Biochemist: This site on ferrous iron transport protein A, from Bacillota, mixes charged side chains, hydrophobic ones and exposed backbone. How does an antibody Fv cover such a surface while compensating the polar groups it strips of water?

The target sequence is MELTALPIGESAIITGLKAKGSTRRRLLDLGMIPTTTVEAVRKSPAGDPVAYEVRGTIIALRSEESRLISVRQ

The starting Fv is VH: EVQLVQSGAEVKKPGESLKISCKGSGYTFIELLIAWVRQMPGKGLEWMGMILPVLGATRYSPSFQGQVTISADKSITTAYLQWSSLKASDTAMYYCARMDGEDGPSLDYWGQGTLVTVSS VL: DIVMTQTPLSSPVTLGQPASISCRSSQSLQDTNGNNYLSWLQQRPGQPPRLLIYKGSNRFSGVPDRFSGSGAGTDFTLKISRVEAEDVGVYYCMQTIQIPQTFGGGTKVEIK

Structural biologist: We can compare variants, each built on the best design so far, the template. All structures and outcomes here are computed, not measured. Numbering runs sequentially along each chain and follows no antibody scheme.

Biochemist: Take heavy-chain M to D at position 50, where the methionine rests against target T35. Does that bring about stronger predicted binding than the starting design has?

Structural biologist: No, predicted binding weakens. The variant cannot be placed reliably, so its contacts are unknown. Burying a charge where a hydrophobic side chain sat may be costly.

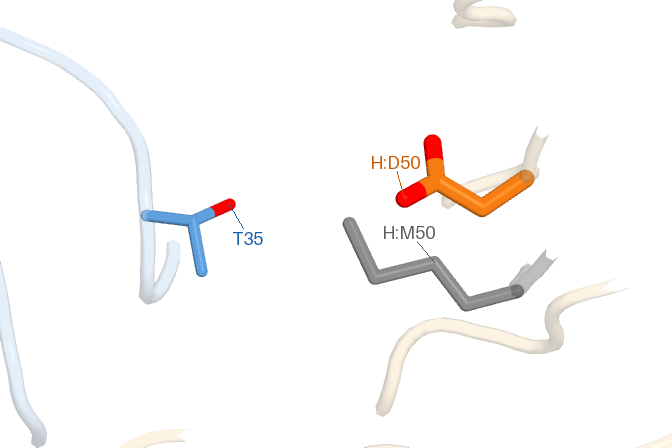
Heavy-chain M to D at position 50 beside target T35, with the old side chain gray, the new one orange and target residues blue. Only one of the repeated predictions is pictured each time, with dashes for its possible hydrogen bonds; the text goes by what most predictions agree on, which may be fewer bonds.

Biochemist: Heavy-chain V54, in CDR-H2, touches target R25. Is the variant with V to L at position 54 predicted to be worse at binding?

Structural biologist: No, it is predicted to be far better, and becomes the template. Leucine keeps R25 and also reaches L28 on the target helix, so its extra length probably improves the fit. Nearby contacts shift too, with heavy-chain L33 taking over from L55 against target I33.

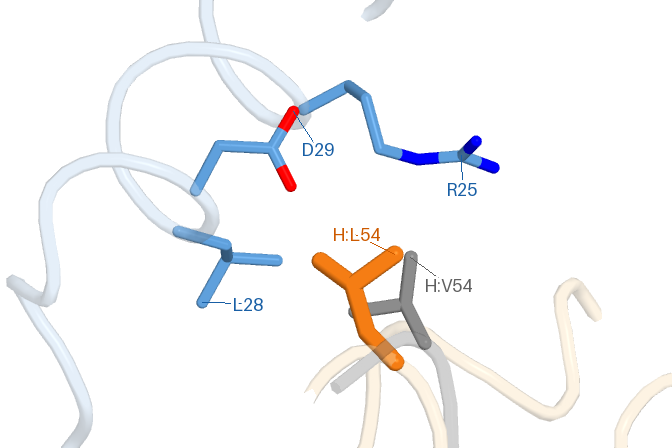
Heavy-chain V to L at position 54, with target R25, L28 and D29.

Biochemist: Heavy-chain I30, in CDR-H1, also lies against target R25. I'm curious whether I to R at position 30 leaves the target bound more firmly in the model.

Structural biologist: No, much less firmly, by prediction. The new arginine sits close to R25, so a nonpolar contact probably gives way to repulsion between positive charges.

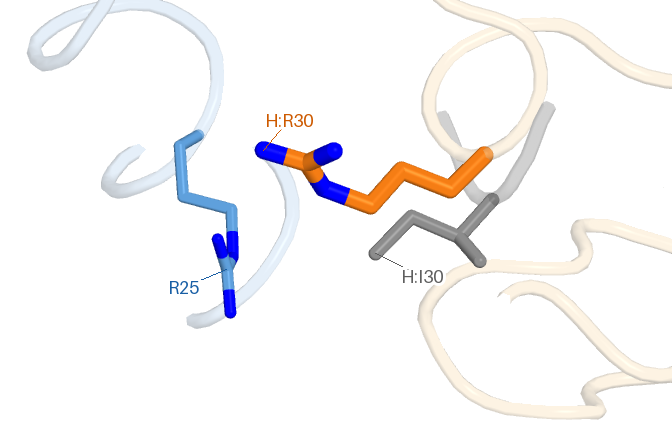
Heavy-chain I to R at position 30, with target R25.

Biochemist: Now pair heavy-chain E to D at position 31 with L to V at position 54. E31 forms salt bridges with target R24 and R25, and both old residues touch R25 and L28. Is this expected to be a worse binder?

Structural biologist: Yes, it is predicted to bind far worse. Aspartate still contacts R24 but forms a salt bridge only with R25, and neither shorter side chain reaches L28. Restoring valine could explain the loss by itself, so the aspartate's share is unknown.

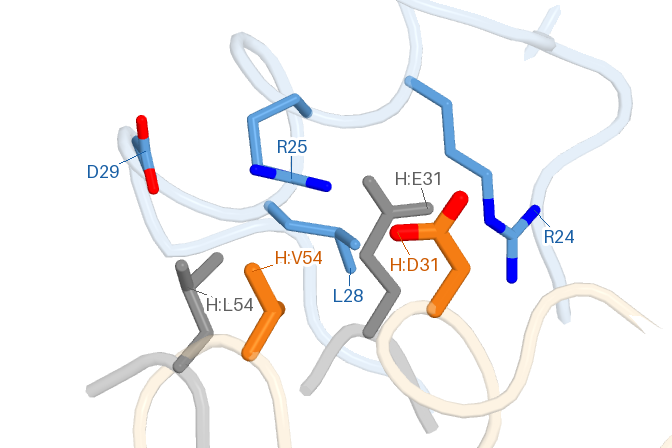
Heavy-chain E to D at position 31 and L to V at position 54, with target R24, R25, L28 and D29.

Biochemist: Light-chain Y37, in CDR-L1, lies against target T15 and R72. Does Y to R at position 37 impair modelled binding?

Structural biologist: Yes, modelled binding is severely impaired. Arginine only grazes T15 and loses R72, while heavy-chain L33 leaves target I33 and P34. The ring likely supplies a broad packing surface that a flexible cation cannot, especially beside another arginine.

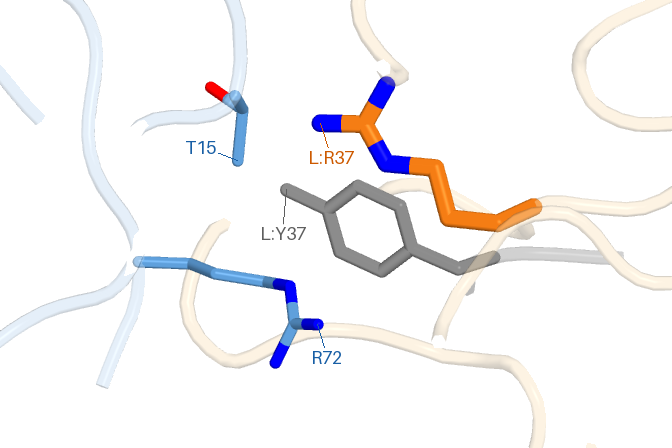
Light-chain Y to R at position 37, with target T15 and R72.

Biochemist: Heavy-chain R59, in CDR-H2, hydrogen-bonds to the side chain and backbone of target T35. Is predicted binding diminished with R to Y at position 59?

Structural biologist: Yes, the predicted loss is large. Tyrosine bonds to target R55 instead, which apparently does not make up for releasing T35.

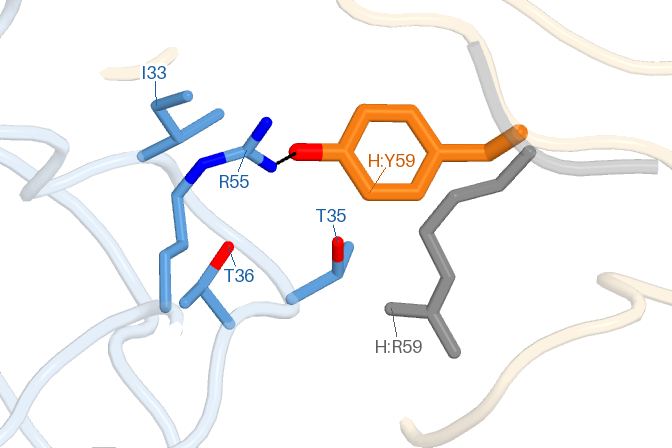
Heavy-chain R to Y at position 59, with target I33, T35, T36 and R55.

Biochemist: In CDR-H3, heavy-chain G101 makes a backbone-to-backbone hydrogen bond with target L17. Does G to E at position 101 bring about stronger computed binding?

Structural biologist: No, computed binding roughly matches the template, which stays. Glutamate bonds to the L17 backbone, touches target G16 and P34, and pairs with R24. However, the salt bridge from heavy-chain E102 to target K20 disappears, along with some packing elsewhere, so gains and losses may cancel.

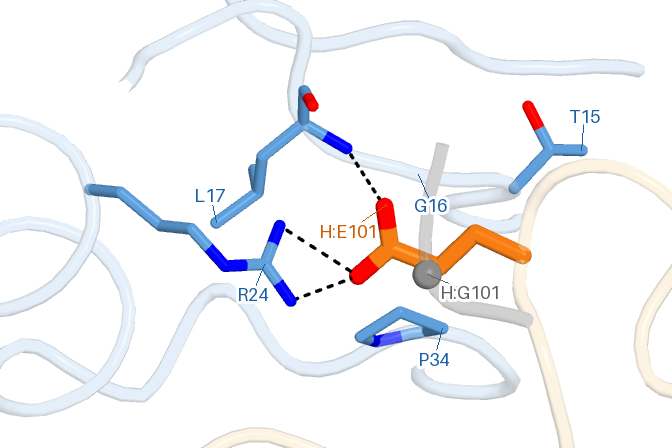
Heavy-chain G to E at position 101, with target G16, L17, R24 and P34.

Biochemist: Consider heavy-chain E to Y at position 102 with light-chain I to F at position 97. E102 pairs with target K20, while I97 touches target R72 and bonds to it through its own backbone. Is this variant worse at binding in the model?

Structural biologist: Yes, it is predicted to be worse. Phenylalanine keeps the R72 contacts, but tyrosine leaves K20 for target T15, T35 and R72, and heavy-chain G101 loses its bond to L17. I suspect the rearranged CDR-H3, though this pair alone cannot assign blame.

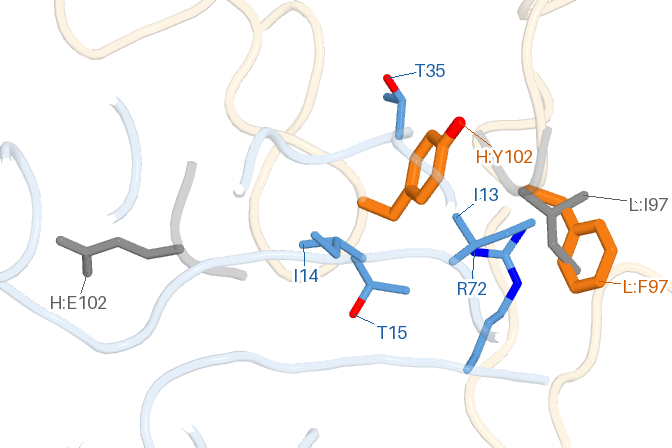
Heavy-chain E to Y at position 102 and light-chain I to F at position 97, with target T15, T35 and R72 and the old binder overlaid on the new pose.

Biochemist: Heavy-chain G104 only brushes target T15. Does G to Y at position 104 leave the target more firmly bound in the prediction?

Structural biologist: No, the predicted hold is about as firm, so glycine stays. Tyrosine also scarcely meets T15, suggesting that its bulk adds little useful surface.

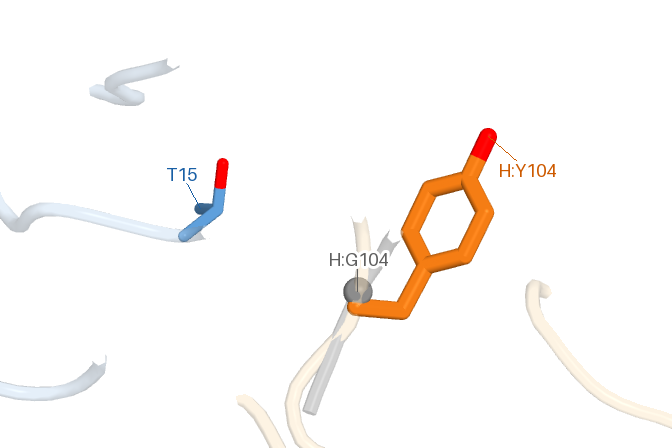
Heavy-chain G to Y at position 104, with target T15.

Biochemist: Light-chain I99, in CDR-L3, sits against target T35. Is the Fv a worse predicted binder after I to G at position 99?

Structural biologist: Yes, it is predicted to bind far worse. No trustworthy pose emerges, so I can only suggest that glycine removes needed packing or loosens the loop.

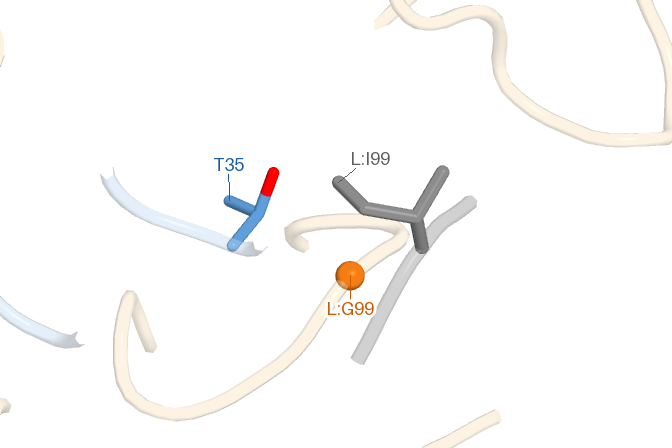
Light-chain I to G at position 99, with target T35.

Biochemist: What about light-chain I to F at position 97 alone, where isoleucine contacts target R72? Does that impair predicted binding?

Structural biologist: No, it improves predicted binding and joins the template. The backbone hydrogen bond and packing with R72 persist, so no new partner explains the gain, though an aromatic face may suit arginine better. This also points to heavy-chain Y102 as the liability in the earlier pair.

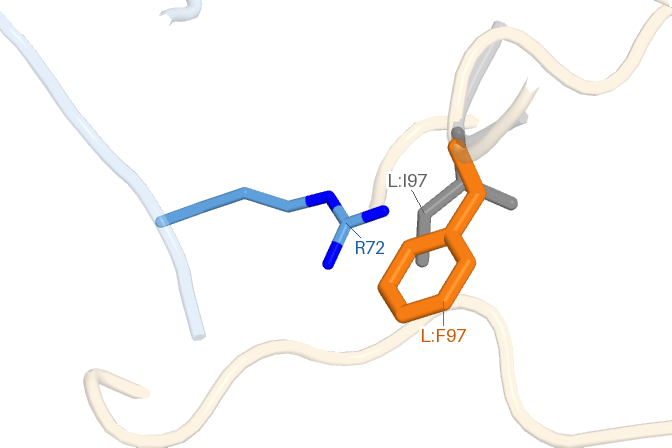
Light-chain I to F at position 97, with target R72.

Biochemist: Its neighbour, light-chain Q98, hardly reaches target R72. Is modelled binding diminished with Q to W at position 98?

Structural biologist: No, modelled binding is about the same, and the template stands. Tryptophan finds target I13, but that contact seems to bring no net benefit.

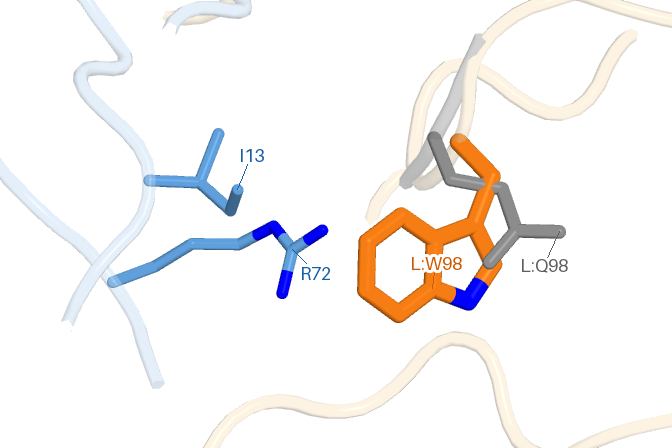
Light-chain Q to W at position 98, with target I13 and R72.

Biochemist: Light-chain D31, in CDR-L1, also rests on target R72. Does D to Y at position 31 strengthen predicted binding?

Structural biologist: No, predicted binding weakens sharply. Tyrosine still touches R72, but light-chain T32 loses its packing against target Q73, and heavy-chain E31 its salt bridge with R24. A small acidic residue may fit beside R72 where a ring shifts the whole Fv.

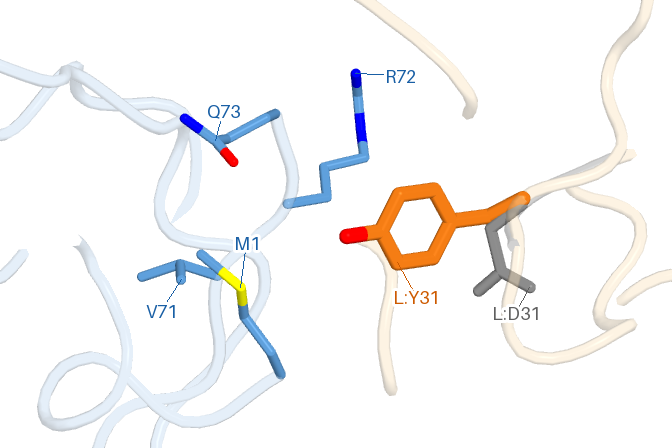
Light-chain D to Y at position 31, with target M1, V71, R72 and Q73 and the old binder overlaid on the new pose.

Biochemist: Now combine heavy-chain L to E at position 32 with light-chain N to E at position 33. The leucine just skims target R24, and the asparagine target M1. Is this variant expected to bind worse?

Structural biologist: No, it is predicted to bind better, and both replacements enter the template. Heavy-chain E32 forms a salt bridge with R24, while light-chain E33 lies against M1 and hydrogen-bonds to its backbone. Turning marginal contacts into polar interactions plausibly helps, but neither replacement can be credited alone.

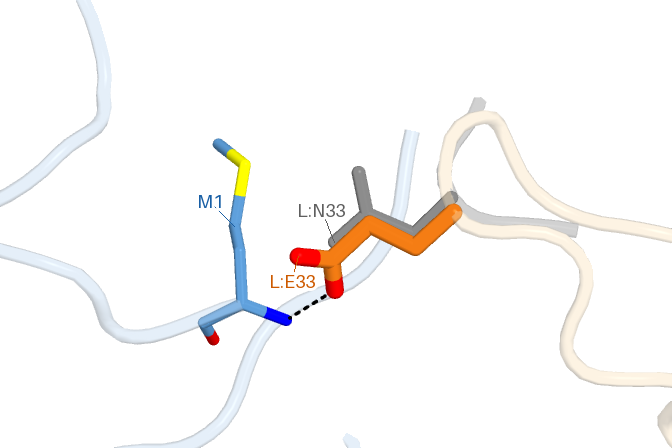
Light-chain N to E at position 33, with target M1.

Biochemist: Take heavy-chain E to I at position 102 with light-chain D to T at position 31. The old residues meet target K20 and R72, respectively. I'm curious whether the modelled target is held more firmly.

Structural biologist: No, far less firmly in the model. Isoleucine trades the K20 salt bridge for contacts with target T15 and T35. Threonine keeps R72, but neighbouring light-chain T32 lets go of target Q73. Losing either acid could be responsible.

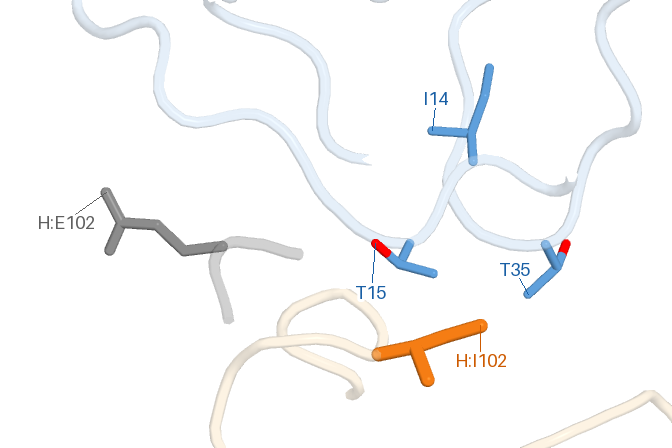
Heavy-chain E to I at position 102, with target I14, T15 and T35 and the old binder overlaid on the new pose.

Biochemist: Light-chain F97 has its packing and backbone bond with target R72. Is the Fv a worse predicted binder after F to Y at position 97?

Structural biologist: No, it is predicted to bind about the same, so phenylalanine stays. Tyrosine adds a hydrogen bond to R72, which may only repay the cost of taking its hydroxyl out of water.

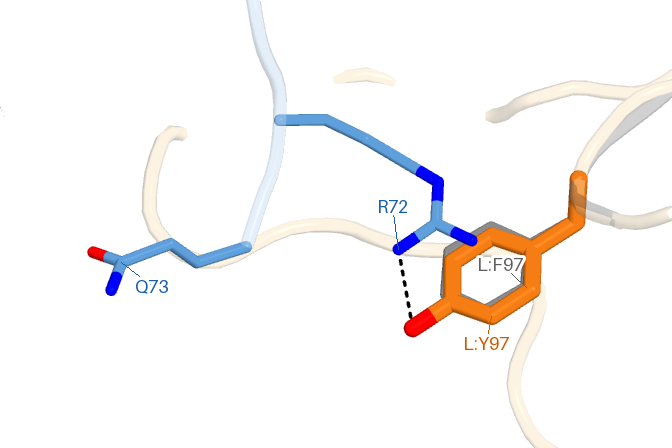
Light-chain F to Y at position 97, with target R72 and Q73.

Biochemist: In this template, the backbone of heavy-chain G101 bonds to target R24 as well as L17. Does G to E at position 101 impair predicted binding here?

Structural biologist: Yes, predicted binding is impaired. Glutamate makes the same contacts as before, but heavy-chain G104 loses a backbone bond with target T15. With heavy-chain E32 already engaging R24, another acid may also have less to offer. A neutral replacement need not stay neutral when its surroundings change.

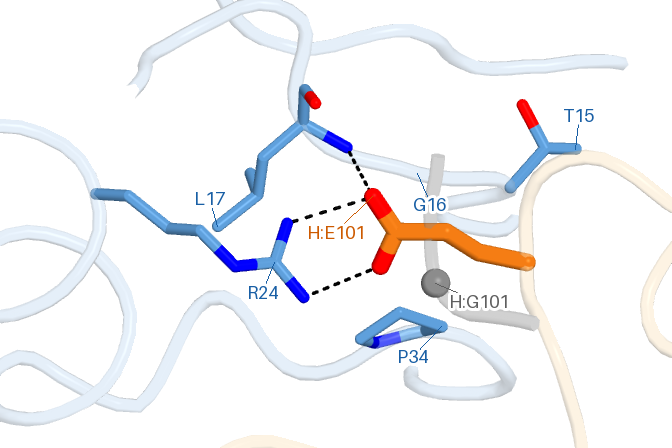
Heavy-chain G to E at position 101, with target T15, G16, L17, R24 and P34.

Biochemist: Which design comes out best overall?

Structural biologist: The one carrying heavy-chain V to L at position 54 and L to E at position 32, plus light-chain I to F at position 97 and N to E at position 33. It is predicted to bind far better than the starting design, with a confidently modelled interface.

Its sequence is VH: EVQLVQSGAEVKKPGESLKISCKGSGYTFIEELIAWVRQMPGKGLEWMGMILPLLGATRYSPSFQGQVTISADKSITTAYLQWSSLKASDTAMYYCARMDGEDGPSLDYWGQGTLVTVSS VL: DIVMTQTPLSSPVTLGQPASISCRSSQSLQDTEGNNYLSWLQQRPGQPPRLLIYKGSNRFSGVPDRFSGSGAGTDFTLKISRVEAEDVGVYYCMQTFQIPQTFGGGTKVEIK

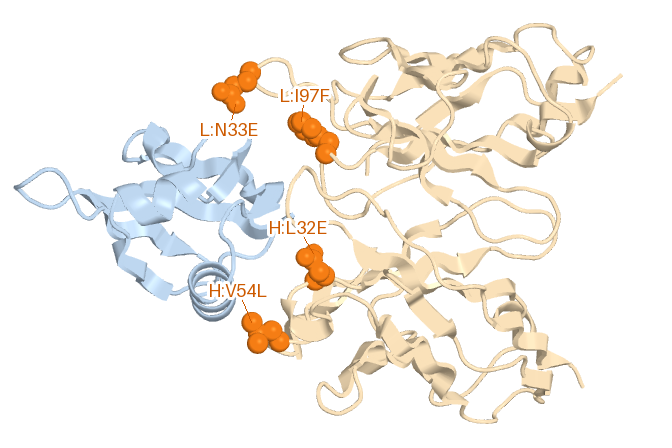
The whole final complex, with the target pale blue, the binder pale orange and side chains that differ from the start as orange spheres.

Biochemist: So what does this target want from a binder?

Structural biologist: At the target helix, the predictions favor heavy-chain glutamates at 31 and 32 facing the R24 and R25 patch, with nonpolar I30 against R25 and a leucine at 54 reaching L28. Heavy-chain L33, L52 and L55 cover the patch at target I33 and P34. Target T35 is best served by hydrophobic heavy-chain M50 and light-chain I99, with hydrogen bonding from heavy-chain R59. In CDR-H3, they favor glycine at 101 for backbone bonding and glutamate at 102 for target K20.

On the light chain, they favor aromatic rings at 37 and 97 and a small acid at 31 around target R72, with T32 and E33 holding the target's ends, Q73 and M1. They disfavor arginine beside the target's arginines, stripping away the contacts around T35, and replacements that win new contacts by giving up established ones.